Side-chain replacements in a minibinder against an iron-sulfur cluster biosynthesis protein

The target is an iron-sulfur cluster biosynthesis family protein from Bacillota, possibly a single domain of it: MKVTVKDAAVNELKRLLESTGKEYLRFEIGAKTCCDYIFTLIPSEKTDRDAEMEDSGIKFLIYEDIKDTYEEAIVDYVAEGFARGLKIELK

The starting design is a minibinder of 87 residues: GKPTVYILPPELDHREVVREAIKEFKEKFGDIDVDEIMDRFKDVIDKAEEENGKLVLFENFEEDRPFIGVAVIKDGKVIASEVVEKN

Here is the predicted structure of the unmutated complex.
């Protein structure tokens, strides 16, 4: 999976890592609908089952067996309408 | 689908944010009772506050199998979730 970090998200992602002391952010299944796995970001340590990605100096993990669920994740930080915080578009 | 996921900061009014998202879901897909969906999400939102967890809002506003939902993340785990799907 390709990861694209928008400039607006970099400081918040660094803050999440610093607050937990973790080196990586994992794309983890946070919910499931009838047809979709919903990813969230969780500070984590690397395991033998992880694929590693990096963008904008931020390191990411995803389990090898789910890494192809989406082609791309776009990580942004937004303050528009109801949506304020980290935004992940899964494509 | 192509879901969008929001990790909400703790300083936001989570109930207001989630309610506004449900209103947009209703505006697009109609035939939805906002208060009913809020009631379904209430326990998840309360869990985030009780556990000091992170509230996640997720949606797919695409035409095919649209949905809106919430989840709570604490200590690297999903501890609660709820989703509403429209057919």
């Amino acid at each position: 999976m390709k990861v694209t970090v928008k400039d607006a998200a970099v400081n918040e992602l660094k803050r999440l890592l610093e607050s937990t002391g973790k080196e990586y952010l994992r794309f983890e299944i946070g919910a499931k609908t009838c047809c979709d796995y919903i990813f969230t970001l969780i500070p984590s340590e690397k395991t033998d089952r992880d694929a590693e990605m990096e963008d904008s100096g931020i390191k990411f993990l995803i389990y090898e067996d789910i890494k192809d669920t989406y082609e791309e994740a776009i990580v942004d930080y937004v303050a528009e309408g109801f949506a304020r915080g980290l935004k992940i578009e899964l494509k | 689908g192509k879901p969008t996921v929001y990790i909400l900061p703790p300083e936001l009014d989570h109930r207001e944010v989630v309610r506004e998202a449900i209103k947009e879901f209703k505006e697009k897909f109609g035939d939805i009772d906002v208060d009913e969906i809020m009631d379904r999400f209430k326990d998840v939102i309360d869990k985030a506050e009780e556990e000091n967890g992170k509230l996640v809002l997720f949606e797919n506003f695409e035409e095919d199998r649209p949905f809106i939902g919430v989840a709570v993340i604490k200590d690297g785990k999903v501890i609660a979730s709820e989703v509403v799907e429209k057919n």

The site spans target residues 29 to 42 and 82 to 91, together with Tyr70. The binder's first strand runs along target Leu86 to Leu90, held by backbone hydrogen bonds from binder residues 3, 5 and 7. Beyond it, binder Pro9, Leu12, Val17 and Glu20 meet the target loop from Phe82 to Gly85. Other binder strands cover target Ala31, Ile38, Thr40 and Ile42, while binder Arg65, Phe67 and Glu85 face the target loop from Thr33 to Asp36.

All structures and effects here come from computational prediction, and none is confirmed by experiment. Each step makes two replacements in the binder and is compared with the parent, the leading design at that point. Neither replacement is tested alone, so explanations are inferences.

In step 1, p.Pro3Tyr/p.Val17Ser is predicted to bind much worse than the starting design. Loop residue Pro3 sits against target Ile38, Tyr70 and Leu90. Tyrosine keeps the backbone bond to Leu90 but gives up side-chain contact with it, reaching instead to hydrogen-bond with target Asp36. In the first helix, Ser17 exchanges valine's nonpolar contact with target Phe82 for a bond to its backbone. The new hydrogen bonds apparently do not repay the lost packing.

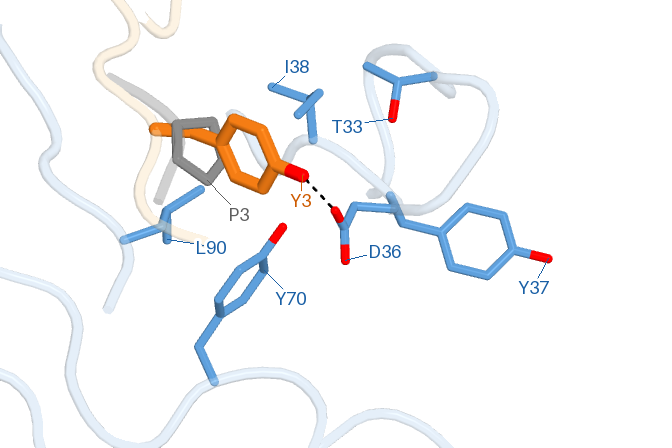
Binder p.Pro3Tyr near target Asp36, Ile38, Tyr70 and Leu90, with the old side chain gray, the new one orange and target residues blue. Each close-up shows one of several predicted models, with close polar atoms joined by dashes; the text counts only contacts that most of the models share.

Step 2, p.Thr4Ala/p.Arg65His, scores below the parent. Thr4, in the first strand, rests against target Lys87, which the shorter alanine hardly reaches, and binder Ile7 loses side-chain contact with target Leu86. His65 preserves arginine's contact with target Cys35, so the visible losses lie along the paired strand.

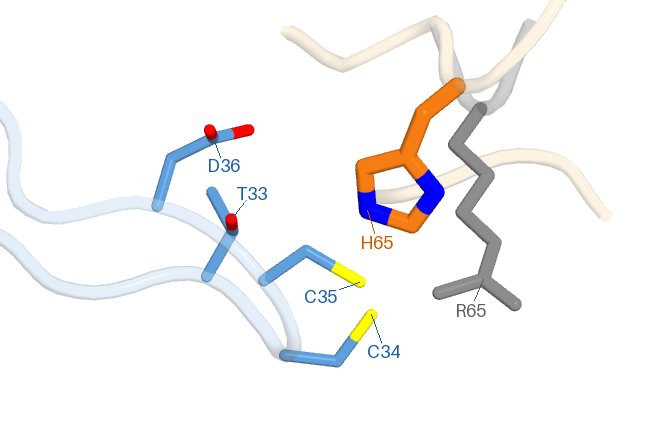
Binder p.Arg65His beside target residues Thr33 to Asp36.

In step 3, p.Pro3Val/p.Lys54Arg is predicted to be tolerated, and the parent stays. Valine, compact and nonpolar like proline, reproduces the contacts with target Ile38, Tyr70 and Leu90, which suggests that the proline ring is dispensable. Lys54, in the second strand, only grazes target Leu16, and arginine finds no lasting partner.

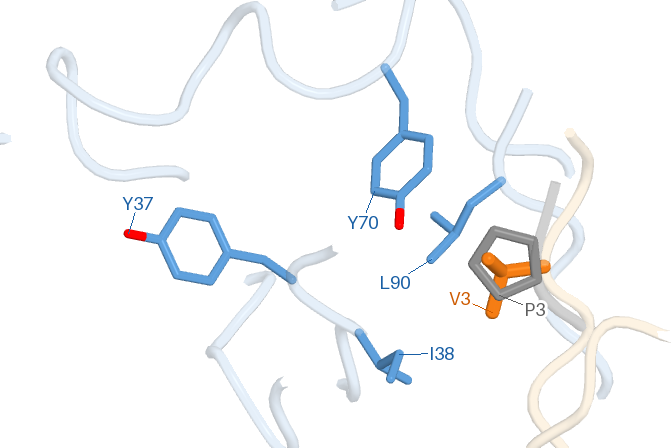
Binder p.Pro3Val with target Tyr37, Ile38, Tyr70 and Leu90.

Computed binding goes down in step 4, with p.Pro3Trp/p.Val17Met. Tryptophan retains proline's partners and adds target Thr33 and a hydrogen bond to Asp36, while methionine touches target Ala83 as well as Phe82. However, binder Pro9, Arg65 and Phe67 lose their contacts with target Gly85, Cys35 and Asp36, respectively. The same losses accompany tyrosine in step 1, so a bulky ring at position 3 may unsettle the fit elsewhere.

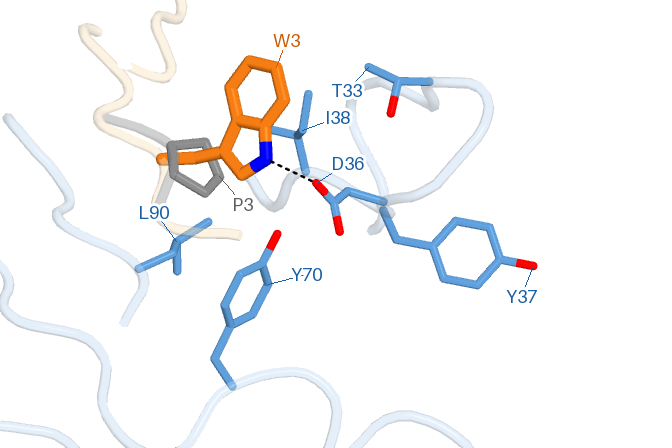
Binder p.Pro3Trp with target Thr33, Asp36, Ile38, Tyr70 and Leu90.

Step 5 introduces p.Phe67Gln/p.Glu85Arg and is predicted to bind more weakly. Phe67, in the third strand, spreads across target Thr33, Asp36 and Ile38. Glutamine hydrogen-bonds to the first two but leaves the hydrophobic Ile38. In the fourth strand, arginine loses the bond from Glu85 to the backbone of target Cys34 and only brushes that loop. Either loss could contribute.

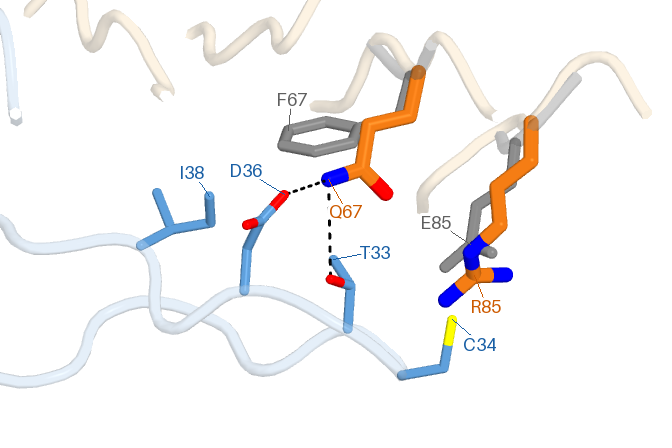
Binder p.Phe67Gln/p.Glu85Arg with target Thr33, Cys34, Asp36 and Ile38.

The p.Ile7Gly/p.Phe67Asn pair of step 6 is predicted to be severely damaging. Glycine keeps the backbone bond to target Leu86 but has no side chain to bury against Leu41 and Leu86, and its flexibility suits a strand poorly. Asn67 retains only target Thr33. Binder Leu12 and Val17 also leave target Arg84 and Phe82, suggesting that the disturbance spreads beyond the replaced positions.

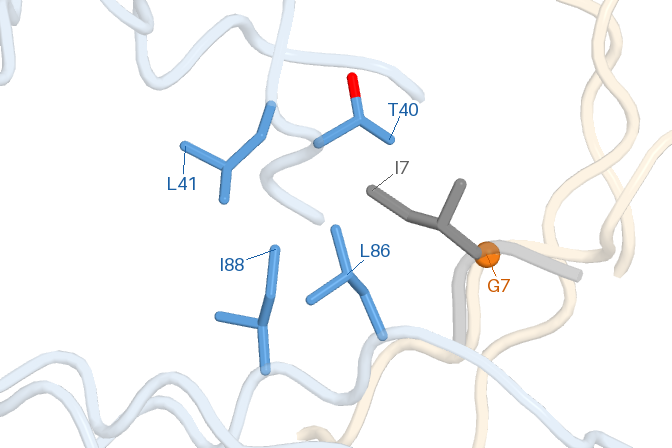
Binder p.Ile7Gly with target Thr40, Leu41, Leu86 and Ile88.

In step 7, p.Arg65Gln/p.Phe67Ile scores below the parent. Gln65 leaves target Cys35 and makes only marginal contact with Cys34. Isoleucine is hydrophobic, yet it too touches Thr33 without reaching Asp36 or Ile38. Position 67 therefore seems to need the breadth of the aromatic ring as well as its nonpolar character.

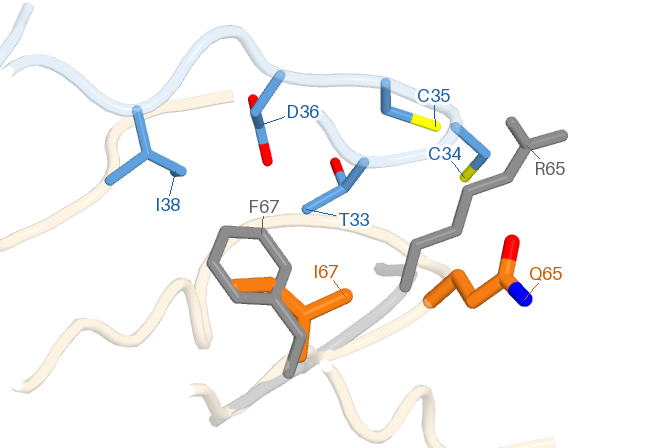
Binder p.Arg65Gln/p.Phe67Ile with target Thr33 to Asp36 and Ile38.

With p.Pro3Glu/p.Arg65Ser, step 8 is predicted to bind worse. Glutamate gains a hydrogen bond to target Tyr70, but loses side-chain contact with Leu90 and brings a negative charge close to Asp36. Binder Lys2 likewise ends up near the positive target Lys91, and the short Ser65 holds no target residue. Repulsion and lost packing are both plausible causes.

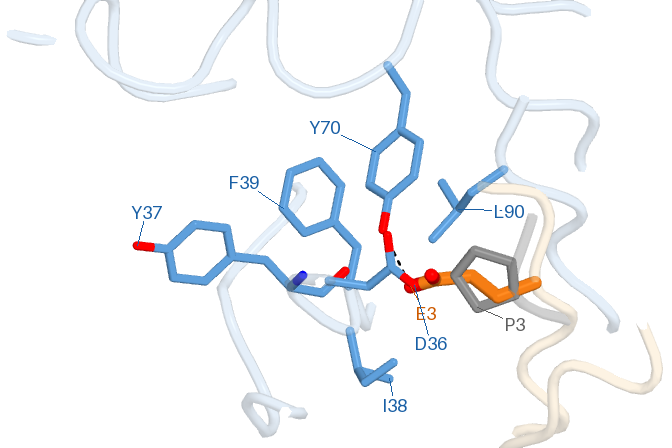
Binder p.Pro3Glu with target Asp36, Ile38, Tyr70 and Leu90.

Computed binding goes down sharply for p.Leu12Asn/p.Val17Ala in step 9. Loop residue Leu12 lies against target Arg84, and asparagine turns that contact into a hydrogen bond. Ala17 scarcely reaches target Phe82. As with serine in step 1, a smaller residue at position 17 may leave this aromatic ring poorly covered.

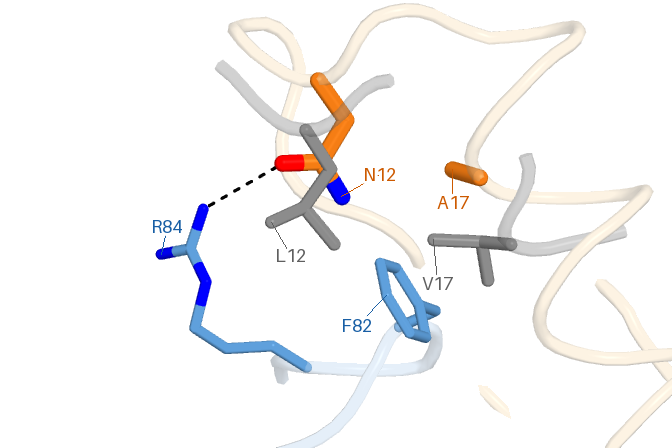
Binder p.Leu12Asn/p.Val17Ala with target Phe82 and Arg84.

Step 10, p.Lys54Leu/p.Glu63Pro, is predicted to bind better and becomes the parent. Neither new residue keeps a persistent contact with the target. Elsewhere, binder Leu8 and Val17 gain target Ala83, while Ile7 loses side-chain contact with target Leu86 and Glu85 loses its bond to target Cys34. These shifts do not clearly explain the gain, although a proline might stiffen the loop preceding binder Arg65 and Phe67.

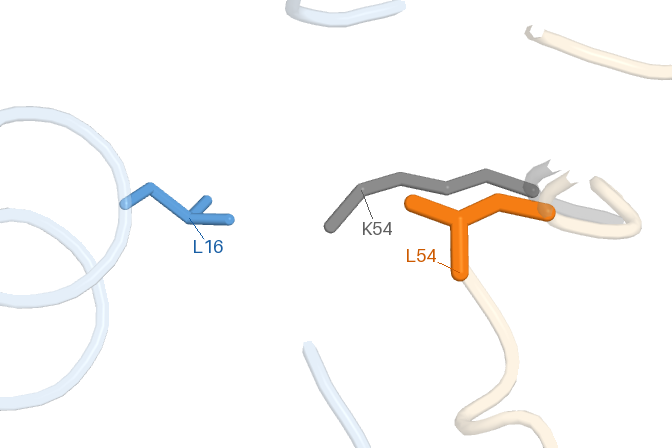
Binder p.Lys54Leu with target Leu16.

In step 11, p.Gly1Ser/p.Ala71His scores above the parent and is carried forward, together with Leu54 and Pro63. Gly1 bonds to target Asp36 through its backbone, and serine, which brings a hydroxyl group, also hydrogen-bonds to Asp36. In the third strand, Ala71 hardly reaches target Gly30, whereas histidine lies against it and bonds to its backbone, probably using the room that glycine leaves. The Ile7 and Glu85 contacts lost in step 10 return.

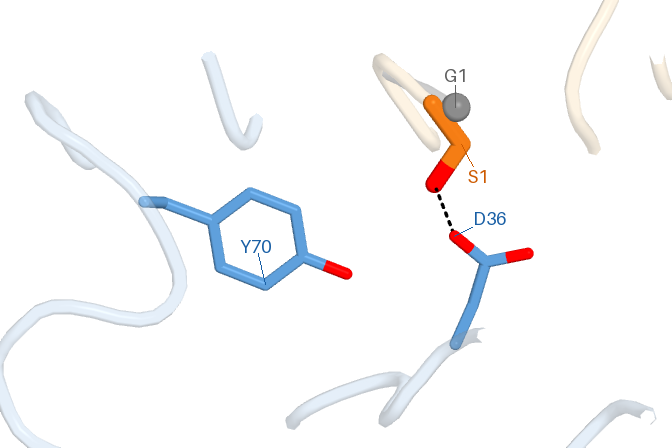
Binder p.Gly1Ser with target Asp36 and Tyr70.

Step 12, p.Lys2Asn/p.Arg65Asn, leaves computed binding about level and is not adopted. In the current parent, Arg65 touches target Cys35 and forms a salt bridge with Asp36. Asparagine substitutes a neutral hydrogen bond to Asp36. Near the binder's amino terminus, Asn2 settles against target Lys91, which lysine only skims, with no evident net benefit.

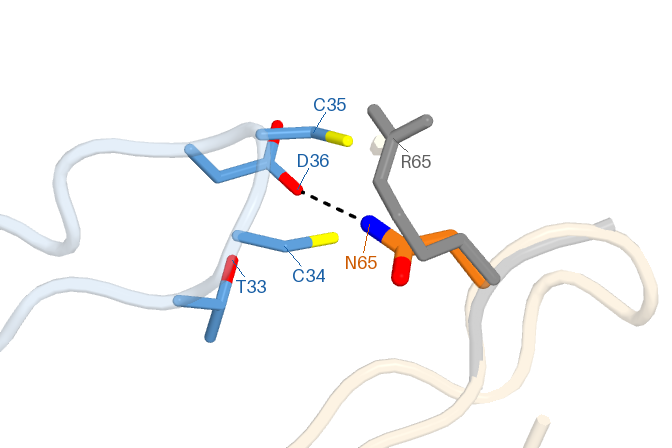
Binder p.Arg65Asn with target Thr33, Cys34, Cys35 and Asp36.

In step 13, p.Asp64Glu/p.Arg65Asn is also predicted to be neutral, and the parent is retained. Loop position 64 stays clear of the target with either acid, and Asn65 again bonds to target Asp36. The repeated result suggests that a hydrogen bond can stand in for the salt bridge.

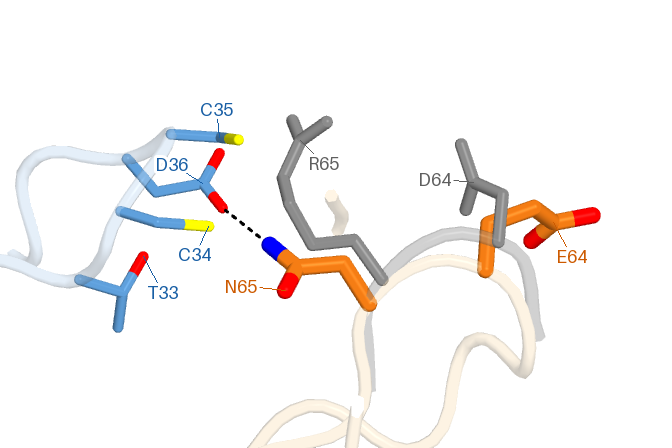
Binder p.Asp64Glu/p.Arg65Asn with target residues Thr33 to Asp36.

Step 14, p.Leu8Asn/p.Arg65Ile, is predicted to bind far more weakly. Isoleucine touches target Cys34 but cannot offer Asp36 a polar partner. In the first strand, Asn8 largely gives up leucine's contact with target Ala83, and binder Ile7, Pro9 and Val17 lose contacts with target Leu86, Gly85 and Ala83. Both target loops thus appear less well held.

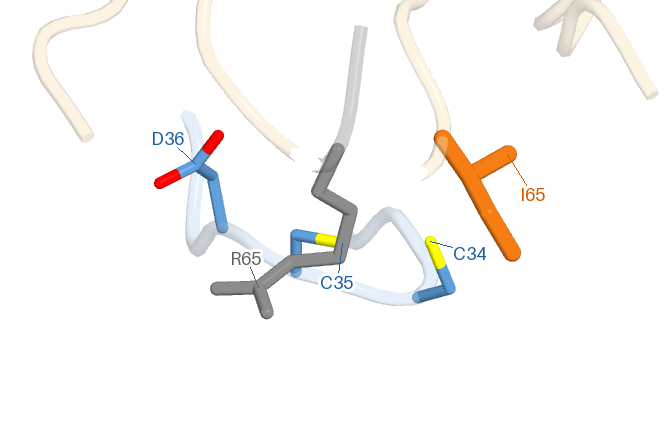
Binder p.Arg65Ile with target Cys34, Cys35 and Asp36.

The p.Glu11Asp/p.Ala21Gly pair of step 15 scores level with the parent and is set aside. Asp11, in a loop, forms a salt bridge with target Arg84, which glutamate only approaches, and Gly21, in the first helix, lies at the fringe of target Phe82. Binder His71 and Ser81 gain hydrogen bonds, but Pro9 leaves target Gly85 and Glu85 loses its bond to target Cys34. Gains and losses may cancel.

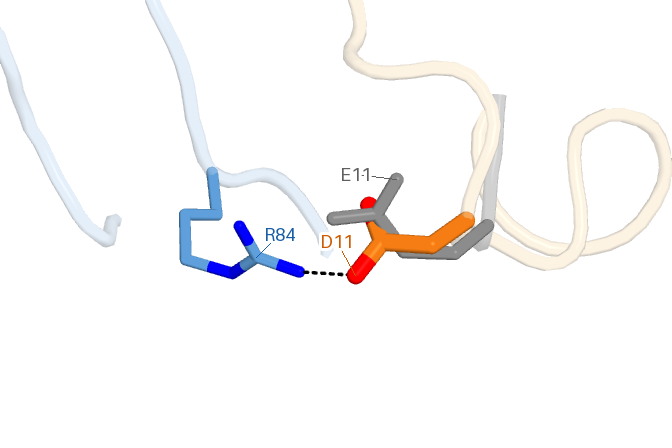
Binder p.Glu11Asp with target Arg84.

In step 16, p.Leu12Tyr/p.Val78Ala is predicted to bind about as well as the parent, which stays. Tyrosine covers target Ala83 and Arg84 as leucine now does, and Ala78, in the fourth strand, still touches target Gly30. Arg84 trades binder Pro9 for Tyr6, Leu8 and a salt bridge with Glu24, while binder His71 loses its bond to Gly30. The long arginine seems able to accept different partners.

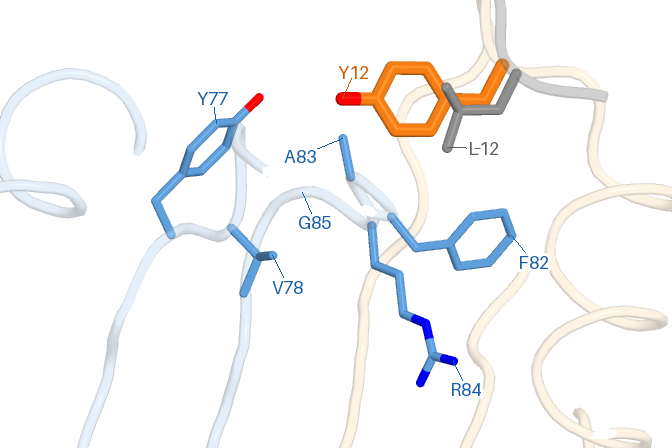
Binder p.Leu12Tyr with target Val78 and residues Phe82 to Gly85.

Step 17, p.Leu12Thr/p.Lys77Tyr, is predicted to be tolerated and is not carried forward. Threonine leaves target Arg84 and only grazes Ala83, but Arg84 again finds binder Tyr6, Leu8 and Glu24. Position 77, in the fourth strand, remains at the edge of target Ile42. Since both larger and smaller residues are accepted at position 12, the drop in step 9 may owe more to Ala17, though Asn12 is not ruled out.

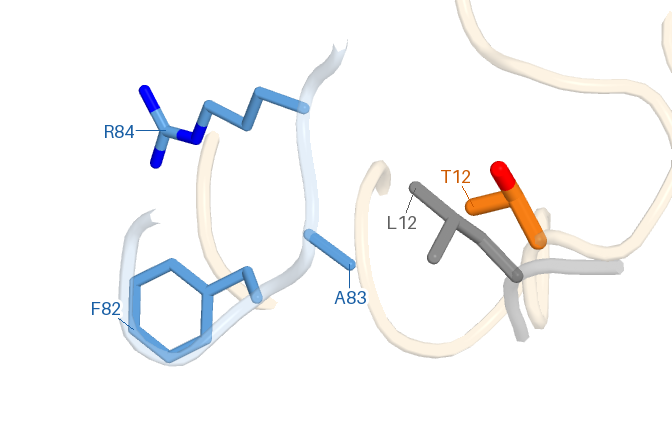
Binder p.Leu12Thr with target Phe82, Ala83 and Arg84.

Computed binding goes down with p.Val5Thr/p.Pro9Ala in step 18. Threonine keeps the backbone bond to target Ile88, touches that residue and adds a bond to the backbone of Phe39. Ala9 gains a backbone bond to target Arg84 but loses proline's contact with Gly85. The contacts alone do not account for the decline; a hydroxyl in hydrophobic surroundings or a more flexible loop could be responsible.

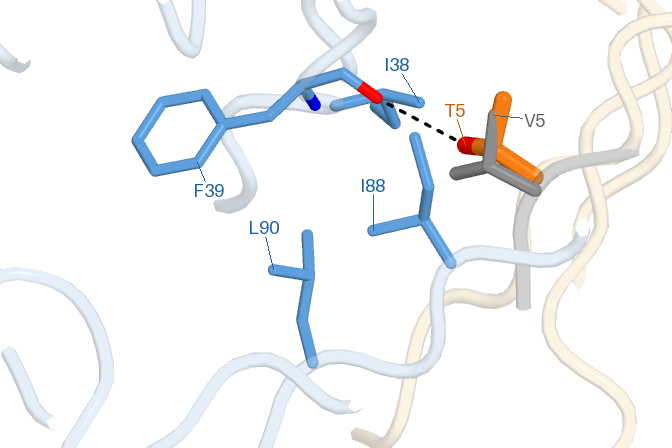
Binder p.Val5Thr with target Ile38, Phe39, Ile88 and Leu90.

The best design overall comes from step 11 and carries p.Gly1Ser/p.Lys54Leu/p.Glu63Pro/p.Ala71His. It is predicted to bind better than the starting design, and its interface is modelled with confidence. Its sequence is: SKPTVYILPPELDHREVVREAIKEFKEKFGDIDVDEIMDRFKDVIDKAEEENGLLVLFENFEPDRPFIGVHVIKDGKVIASEVVEKN

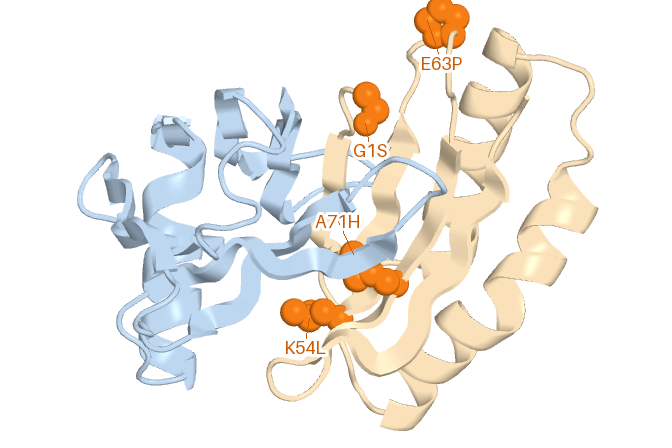
The final complex, with the target pale blue, the binder pale orange and the side chains that differ from the start shown as orange spheres.

Against this target, the predictions favor a binder strand paired with Leu86 to Leu90 and supported by well-fitted side chains. That means a compact nonpolar residue, proline or valine, at binder position 3, with Thr4, Val5, Ile7, Leu8 and Pro9 retained. Target Phe82 is best served by Val17, and target Ile38 by the aromatic Phe67. Binder Phe58 and Ile73 add nonpolar contact but remain untested.

Polar groups are favored at particular spots: Ser1 and either arginine or asparagine at position 65 toward target Asp36, His71 toward the Gly30 backbone, and Glu85 toward the Cys34 backbone. Leu54 and Pro63 are favored as a pair, for reasons that remain unclear, and binder positions 2, 11, 12, 21, 64, 77 and 78 allow some variation.

With the caution that every replacement is judged in a pair, the predictions disfavor bulky or acidic residues at position 3, glycine at 7, smaller side chains at 17, and removal of the ring at 67. More generally, they disfavor giving up close nonpolar contact for an extra hydrogen bond.